Engineer: An arginine on one of the target's helices marks this site, with a binder aspartate and phenylalanine against it. The target is a bacterial VOC family protein, and its partner is a 72-residue minibinder.

Target: MSEGFDSQIIFFHTDDLELVHRFYGGVLGLPLALDQDVFRIYRTSPSAYLGFCTTTSPEFSAGAMITLVTDDVDGVAEKLTAAGAPCEKMPSPNPGFSIYNCFFRDPEGRMIEIQRFDDPGWDMSGR

Starting binder: NDFGSEGVRVIKVIREADDFVVVTFEDKDGNTFSLWFYLKKGRWKAAPVRWPNISAERLDRLGEKIVALLNQ

Computed backbone of the complex, before any changes:
């Protein structure tokens, strides 16, 4: 069995890299990992990233949902609420999946879930 | 209240930076929602923000009104 990969990037289309930066770099506070003019990449964890590119078609990012895992679901939700991000679900338990989560949208309409796993089977080695 | 025809009023304006503004509206039922505005190459633009209980067309009209005010 081969080992896993060194990292993962999920790429989305954006019409506006400055707007992406204000939300992901600003409101969410994600470090900018790389900027090559037509795209920007933000770090979400030690080996995971979100990328945003202007030269792809809008259908490129259709249907994807971003899930950011943290113990501080309530704190992130407070920042998003204060910034005026649309809220689809306030922080609350979902016992069917043993999670505590919320749903917000970014300024281009991408669904963002912030969640904590309460299942002891969840692998926390990458925190 | 320029926004009376849309049934809302502005209740809060936050200027996050010289180039980024958040405007919060309240409707007649007390529901609140926000729109984002940012400078790009010298002109203010509205972010294409969507809210689950408000039509995209209404949000776009409100955004256009604010953009016009910001760019005058």
């Amino acid at each position: 069995m081969s080992e896993g990969f060194d990292s993962q990037i999920i790429f989305f289309h954006t019409d506006d890299l400055e707007l992406v930066h204000r939300f992901y770099g600003g409101v969410l506070g994600l470090p900018l990992a790389l900027d090559q003019d037509v795209f920007r990449i933000y770090r979400t964890s030690p080996s995971a990233y979100l990328g945003f590119c202007t030269t792809t078609s809008p259908e490129f990012s259709a249907g994807a949902m971003i899930t950011l895992v943290t113990d501080d679901v309530d704190g992130v939700a407070e920042k998003l609420t204060a910034a005026g991000a649309p809220c689809e679900k306030m922080p609350s338990p979902n016992p069917g999946f043993s999670i505590y989560n919320c749903f917000f949208r970014d300024p281009e309409g991408r669904m963002i879930e912030i969640q904590r796993f309460d299942d002891p089977g969840w692998d926390m080695s990458g925190r | 209240n320029d926004f009376g025809s849309e049934g809302v009023r502005v209740i809060k304006v936050i200027r996050e930076a010289d180039d980024f503004v958040v405007v919060t509206f309240e409707d007649k039922d007390g529901n609140t929602f926000s729109l984002w505005f940012y400078l790009k190459k010298g002109r203010w633009k509205a972010a294409p923000v969507r809210w689950p209980n408000i039509s995209a067309e209404r949000l776009d009209r409100l955004g256009e009104k604010i953009v016009a005010l910001l760019n005058q």

How do they meet?

Analyst: The binder's sheet and loops cover that arginine, Arg22, along with the target's acidic Asp16 and a largely nonpolar surface including Leu19, Val27, Ala83, Pro86 and Pro107. All structures, and all verdicts on whether binding rises, falls or holds, are computed rather than measured. Each design mutates the baseline, meaning the best binder so far.

Engineer: What comes of p.Glu16Leu with p.Val49Tyr?

Analyst: The pair is predicted to be helpful, and both enter the baseline. On the binder's first strand, Glu16 has no stable contact, whereas leucine rests against target Ala83. In a binder loop, Tyr49 keeps valine's contacts with target Pro86 and Pro107, reaches Arg105 and Gly109, and forms a backbone-to-backbone hydrogen bond with Pro107. Both plausibly bury more surface, so neither gets sole credit.

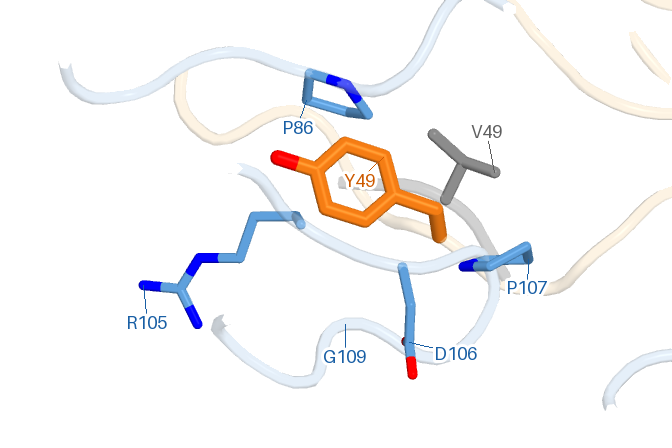
Binder p.Val49Tyr, old side chain gray and new orange, with target Pro86, Arg105, Pro107 and Gly109 in blue. Only one of the repeated predictions is pictured each time, with dashes for its possible hydrogen bonds; only those that persist from model to model count as bonds in the text.

Engineer: And p.Phe20Tyr, p.Tyr38Ala and p.Tyr49Phe?

Analyst: They are predicted to be very harmful, leaving no reliable placement for the binder, so only the old contacts can guide us. Binder Phe20, on strand two, touches target Leu19, Arg22 and Val27. Binder Tyr38, on strand three, hydrogen-bonds to target Asp16 and covers Leu19. Alanine would forfeit that bond and ring, though adding a hydroxyl at 20 or removing one at 49 may also matter.

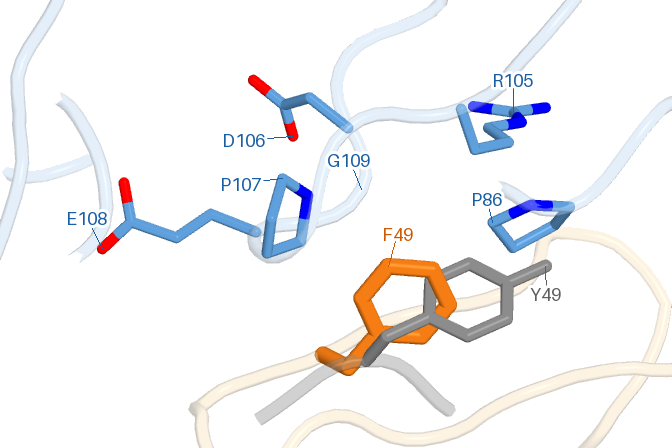
Binder p.Tyr49Phe beside target Pro86 and Arg105 through Gly109.

Engineer: How about p.Asp19Glu and p.Leu39Glu?

Analyst: Severe harm is predicted, and the new contacts are uncertain. In the baseline, the binder's loop residue Asp19 forms a salt bridge with target Arg22, while binder Leu39 on strand three makes a backbone hydrogen bond to it. A longer acid may misalign the bridge, and a charge replacing leucine may unsettle the sheet.

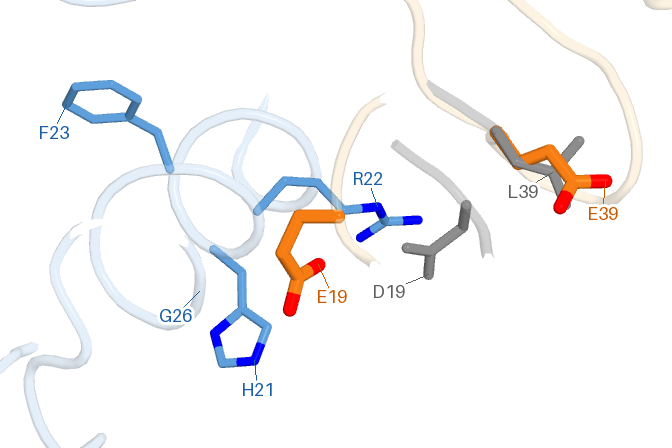
Binder p.Asp19Glu and p.Leu39Glu overlaid on the earlier pose, near target His21, Arg22 and Phe23.

Engineer: What do p.Tyr38His and p.Lys40Arg do?

Analyst: This design is predicted to be strongly harmful and yields no trustworthy complex. Both original strand residues engage target Asp16, tyrosine through a hydrogen bond and lysine through a salt bridge. Histidine is shorter and arginine has a broader charged tip, so the geometry around that acid may suffer.

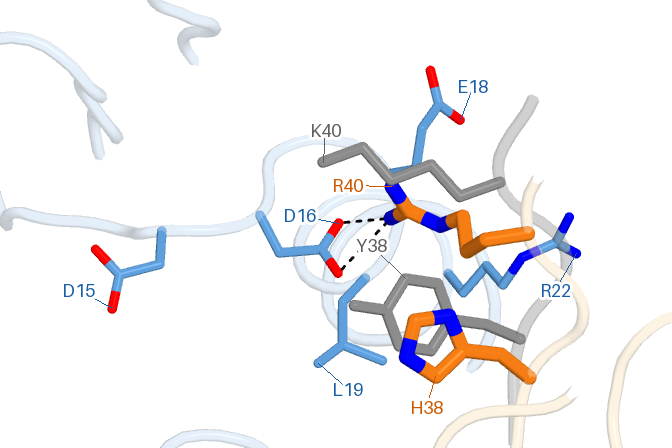
Binder p.Tyr38His and p.Lys40Arg with target Asp16, Glu18 and Leu19.

Engineer: Take p.Leu16Asn, p.Phe20Arg and p.Ser34Val.

Analyst: Together they are predicted to be very harmful, with no dependable pose. Asparagine puts a polar group where leucine meets target Ala83, and arginine brings positive charge toward target Arg22, where repulsion is plausible. Binder Ser34 only grazes target Gly84, which says little about valine there.

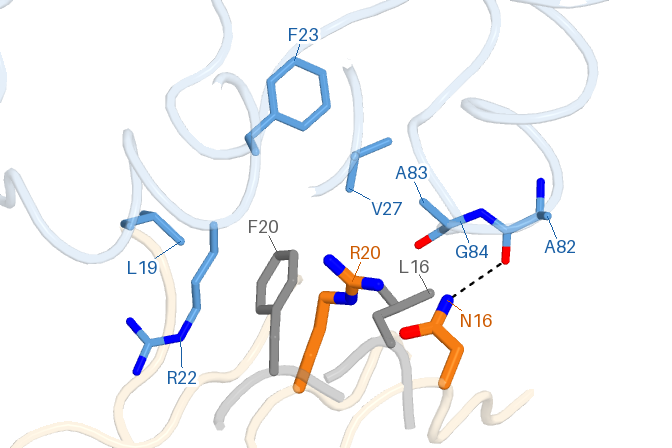
Binder p.Leu16Asn and p.Phe20Arg with target Arg22, Val27 and Ala83.

Engineer: Where do p.Ile14Met, p.Asp19Asn and p.Tyr49Leu land?

Analyst: They are predicted to be harmful, though less drastically. Binder Asn19 still hydrogen-bonds to target Arg22 but, being neutral, loses the salt bridge. Binder Leu49 retains target Pro86 and Pro107 while giving up Arg105, Gly109 and the backbone bond. Either loss could explain the result. Binder Met14, like the isoleucine it replaces, only brushes the target around Ala82.

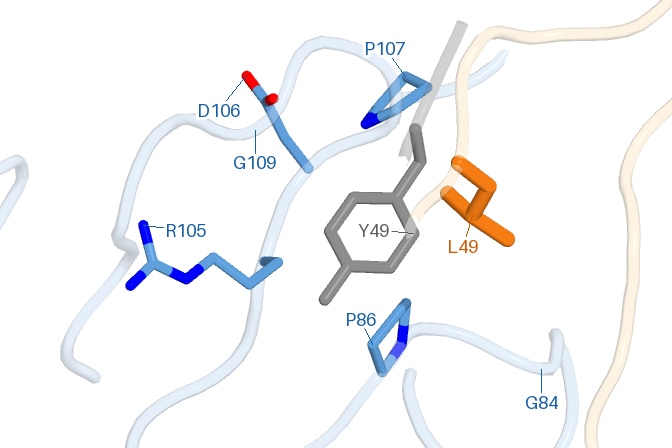
Binder p.Tyr49Leu with target Pro86, Arg105, Pro107 and Gly109.

Engineer: What about p.Phe20Gly, p.Val22Ile and p.Lys40Arg?

Analyst: The set is predicted to be highly harmful, and its docking is unresolved. Glycine removes the ring lying against target Leu19, Arg22 and Val27, and generally weakens strands. Isoleucine adds bulk where binder Val22 meets target Ala83, while arginine reshapes the partner of target Asp16. Any of these could contribute.

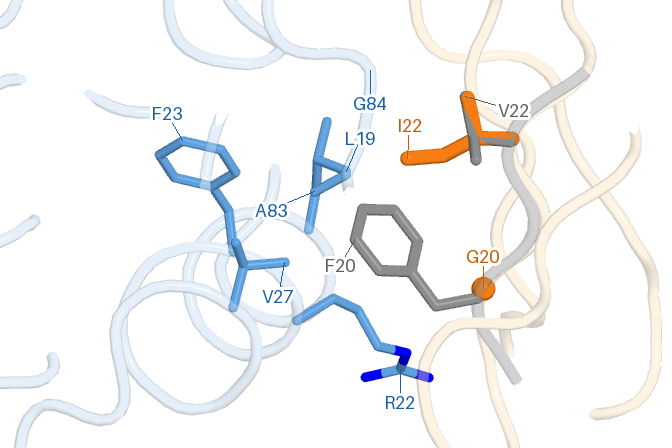
Binder p.Phe20Gly and p.Val22Ile overlaid on the earlier pose, near target Arg22, Val27 and Ala83.

Engineer: And p.Trp36Val with p.Tyr38Phe?

Analyst: Very harmful, the prediction says, with no convincing arrangement of the chains. Binder Trp36, on strand three, spans target Gly84 through Pro86, Asp106 and Pro107, and hydrogen-bonds to the Ala83 backbone. Valine has neither that reach nor a side-chain donor. Phenylalanine lacks the hydroxyl for target Asp16, so two anchors probably weaken together.

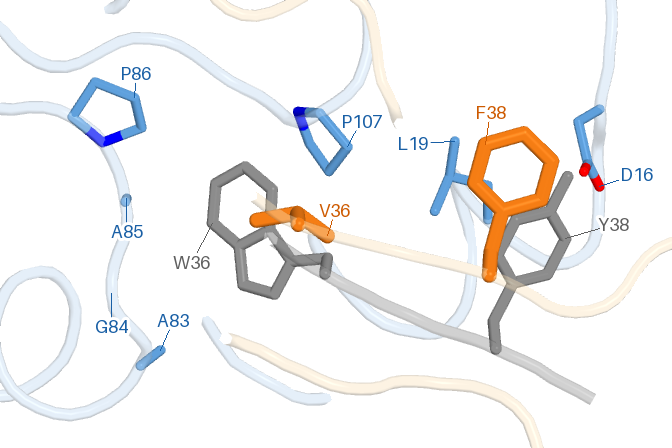
Binder p.Trp36Val and p.Tyr38Phe with target Asp16, Ala83, Pro86 and Pro107.

Engineer: How do p.Lys45Met and p.Ala47Met fare?

Analyst: These are predicted to be severely harmful, leaving the binder's position in doubt. Its loop residue Ala47 sits against target Leu19, where methionine may fit poorly. Binder Lys45, on strand four, only skims target Asp16, but its charge could still offer an attraction that methionine cannot.

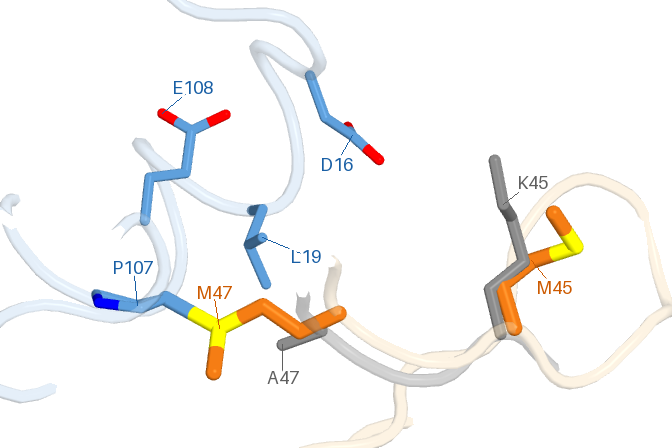
Binder p.Ala47Met and p.Lys45Met near target Asp16, Leu19 and Pro107.

Engineer: Consider p.Asp19Glu, p.Phe20Val and p.Tyr38Trp.

Analyst: A large harmful effect is predicted, without a credible pose. Two partners of target Arg22 change at once, as the acid lengthens and the ring gives way to a small branched group. Tryptophan stays aromatic but probably cannot put a donor where tyrosine's hydroxyl meets target Asp16.

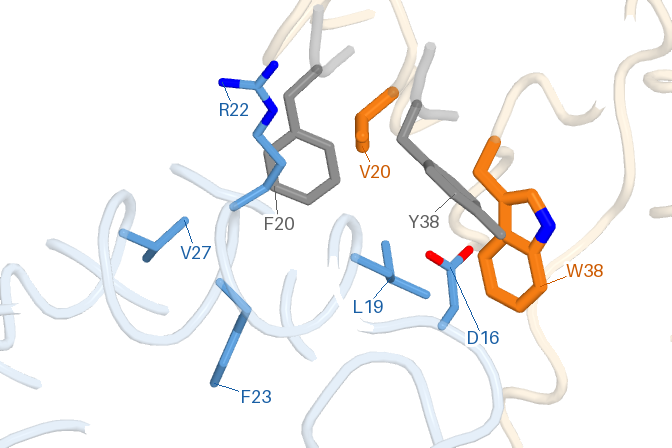
Binder p.Tyr38Trp and p.Phe20Val with target Asp16, Leu19, Arg22 and Val27.

Engineer: What follows from p.Phe20Tyr, p.Tyr38Val and p.Pro48Phe?

Analyst: The combination is predicted to be very harmful, and no new contacts can be trusted. Valine cannot reproduce the hydrogen bond to target Asp16, and tyrosine adds polarity near target Val27. Binder Pro48 lies against target Glu108, so replacing it may both loosen and crowd that loop. These effects cannot be separated.

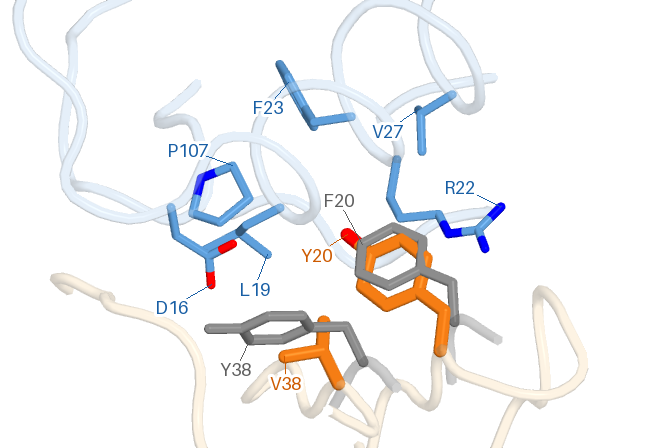
Binder p.Phe20Tyr and p.Tyr38Val near target Asp16, Leu19, Arg22 and Val27.

Engineer: And p.Leu16Val plus p.Pro48Asn?

Analyst: That pairing is predicted to be strongly harmful, with no settled binding mode. The shorter valine may fall short of target Ala83. Asparagine replaces the rigid ring beside target Glu108 with a flexible polar group, perhaps disturbing neighbouring binder Tyr49 too.

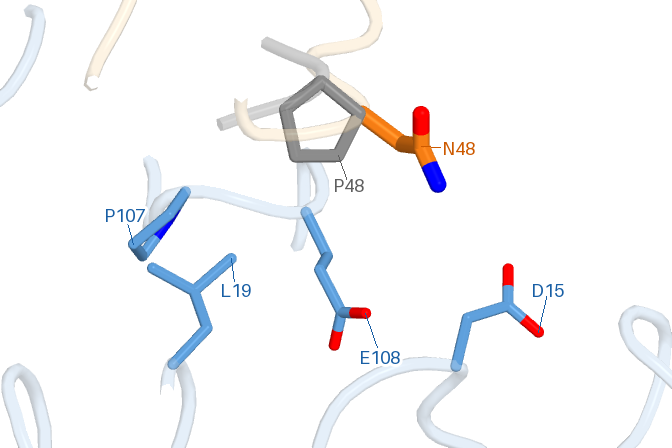
Binder p.Pro48Asn with target Leu19, Pro107 and Glu108.

Engineer: What happens with p.Asp19Glu and p.Lys40Arg?

Analyst: Although both preserve charge, they are predicted to be very harmful, and the binder cannot be placed reliably. The originals form salt bridges with target Arg22 and Asp16 respectively. I infer that length or shape matters for at least one bridge, but neither mutation appears alone.

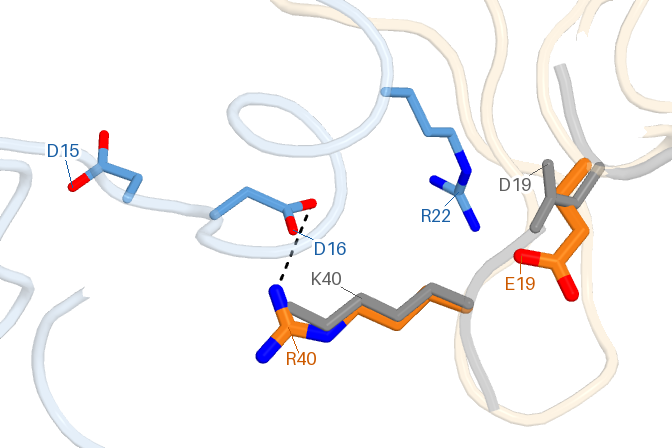
Binder p.Lys40Arg and p.Asp19Glu with target Asp15, Asp16 and Arg22.

Engineer: How about p.Leu16Tyr, p.Ser34His and p.Ala47Tyr?

Analyst: They are predicted to be highly harmful, despite new contacts. Binder Tyr16 extends beyond target Ala83 to Gly26, Val27 and Lys79. Binder His34 hydrogen-bonds to the target's Thr81 backbone, and binder Tyr47 keeps target Leu19 while bonding to Asp16. However, the pose shifts: binder Asp19 loses its packing and backbone bond with target Arg22, and binder Trp36 leaves target Gly84. The added bulk may lever the binder out of a better fit.

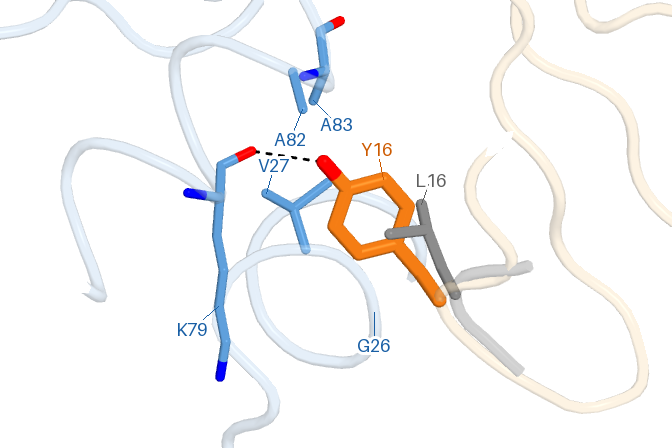
Binder p.Leu16Tyr, with the old binder overlaid on the new pose, near target Val27, Lys79 and Ala83.

Engineer: What of p.Val22Ala, p.Asn53Asp and p.Glu57Ala?

Analyst: This design is predicted to be helpful, and all three join the baseline. Binder Ala22 touches target Ala83 more lightly than valine does, and binder Lys40 gains contact with target Glu18. Binder positions 53, in a loop, and 57, in the helix, have no lasting target contact before or after. A smaller strand residue might let the sheet settle, but the contacts do not clearly explain the gain.

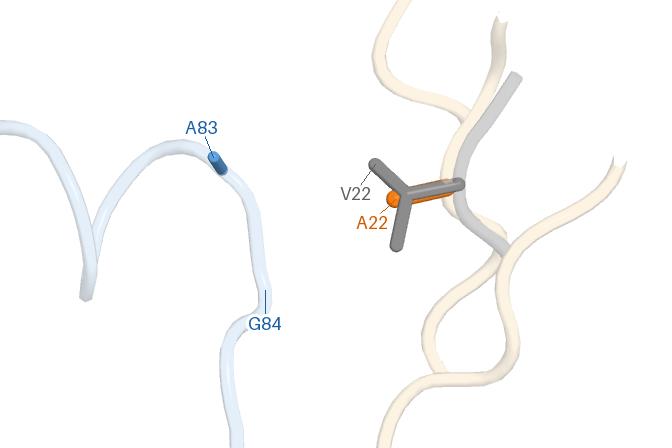
Binder p.Val22Ala beside target Ala83 and Gly84.

Engineer: And p.Ser5Pro, p.Trp51Tyr and p.Leu59Arg?

Analyst: Against the new baseline, they are predicted to be harmful. In its loop, binder Tyr51 meets target Pro86 as tryptophan does, while positions 5 and 59 still make no steady contact. The smaller ring or a charge disturbing the helix could be responsible; the contacts leave it open.

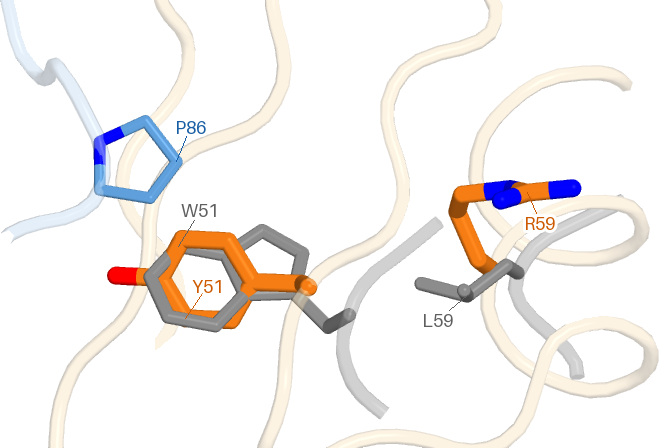
Binder p.Trp51Tyr and p.Leu59Arg with target Pro86.

Engineer: How do p.Leu62Ile and p.Gly63Val compare?

Analyst: They are predicted to be very harmful. Neither helix position engages the target before or after, yet binder Pro48 loses target Leu19 and Glu108, and binder Tyr49 loses target Pro86. Beta-branched side chains often suit helices poorly, so altered internal packing may displace the binding loop.

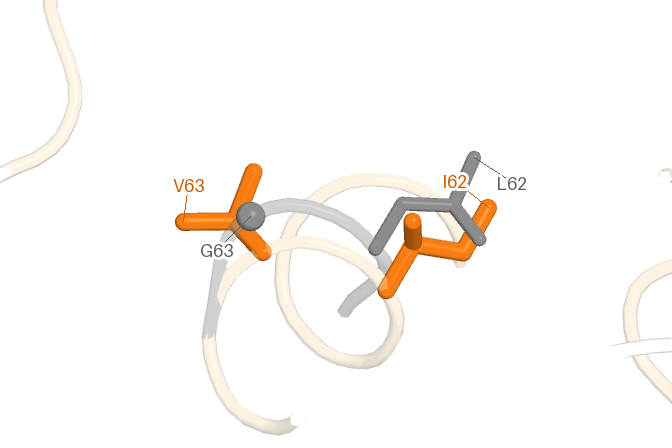
Binder p.Leu62Ile and p.Gly63Val, with no target residue near enough to draw.

Engineer: Which design is best overall?

Analyst: The one carrying p.Glu16Leu, p.Val22Ala, p.Val49Tyr, p.Asn53Asp and p.Glu57Ala. It is predicted to be far better than the start, with a confidently modelled interface.

Final binder: NDFGSEGVRVIKVIRLADDFVAVTFEDKDGNTFSLWFYLKKGRWKAAPYRWPDISAARLDRLGEKIVALLNQ

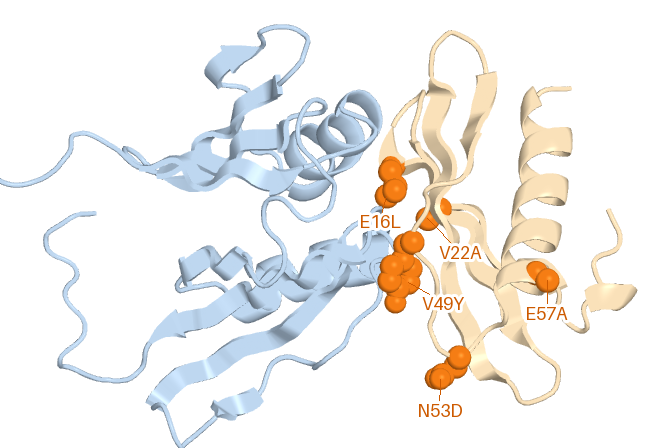
The whole final complex, target pale blue and binder pale orange, with side chains that differ from the start as orange spheres.

Engineer: What does this target want from a binder?

Analyst: The predictions favor aromatic packing flanked by salt bridges. Binder Trp36 covers target Pro86 and Pro107 and bonds to the Ala83 backbone, while binder Tyr49 and Trp51 extend that cover. Target Arg22 is best served by a short acid at binder position 19 and phenylalanine at 20, and target Asp16 by tyrosine at 38 and lysine at 40. Around these, the favored binder has nonpolar Leu16, small Ala22 and Ala47, and rigid Pro48.

They argue against shrinking the aromatic anchors, assuming that equal charge means equal fit, crowding the edges with rings, or placing beta-branched residues at helix positions 62 and 63. Because every design changes several residues, these preferences are firmer for the combinations than for any single position.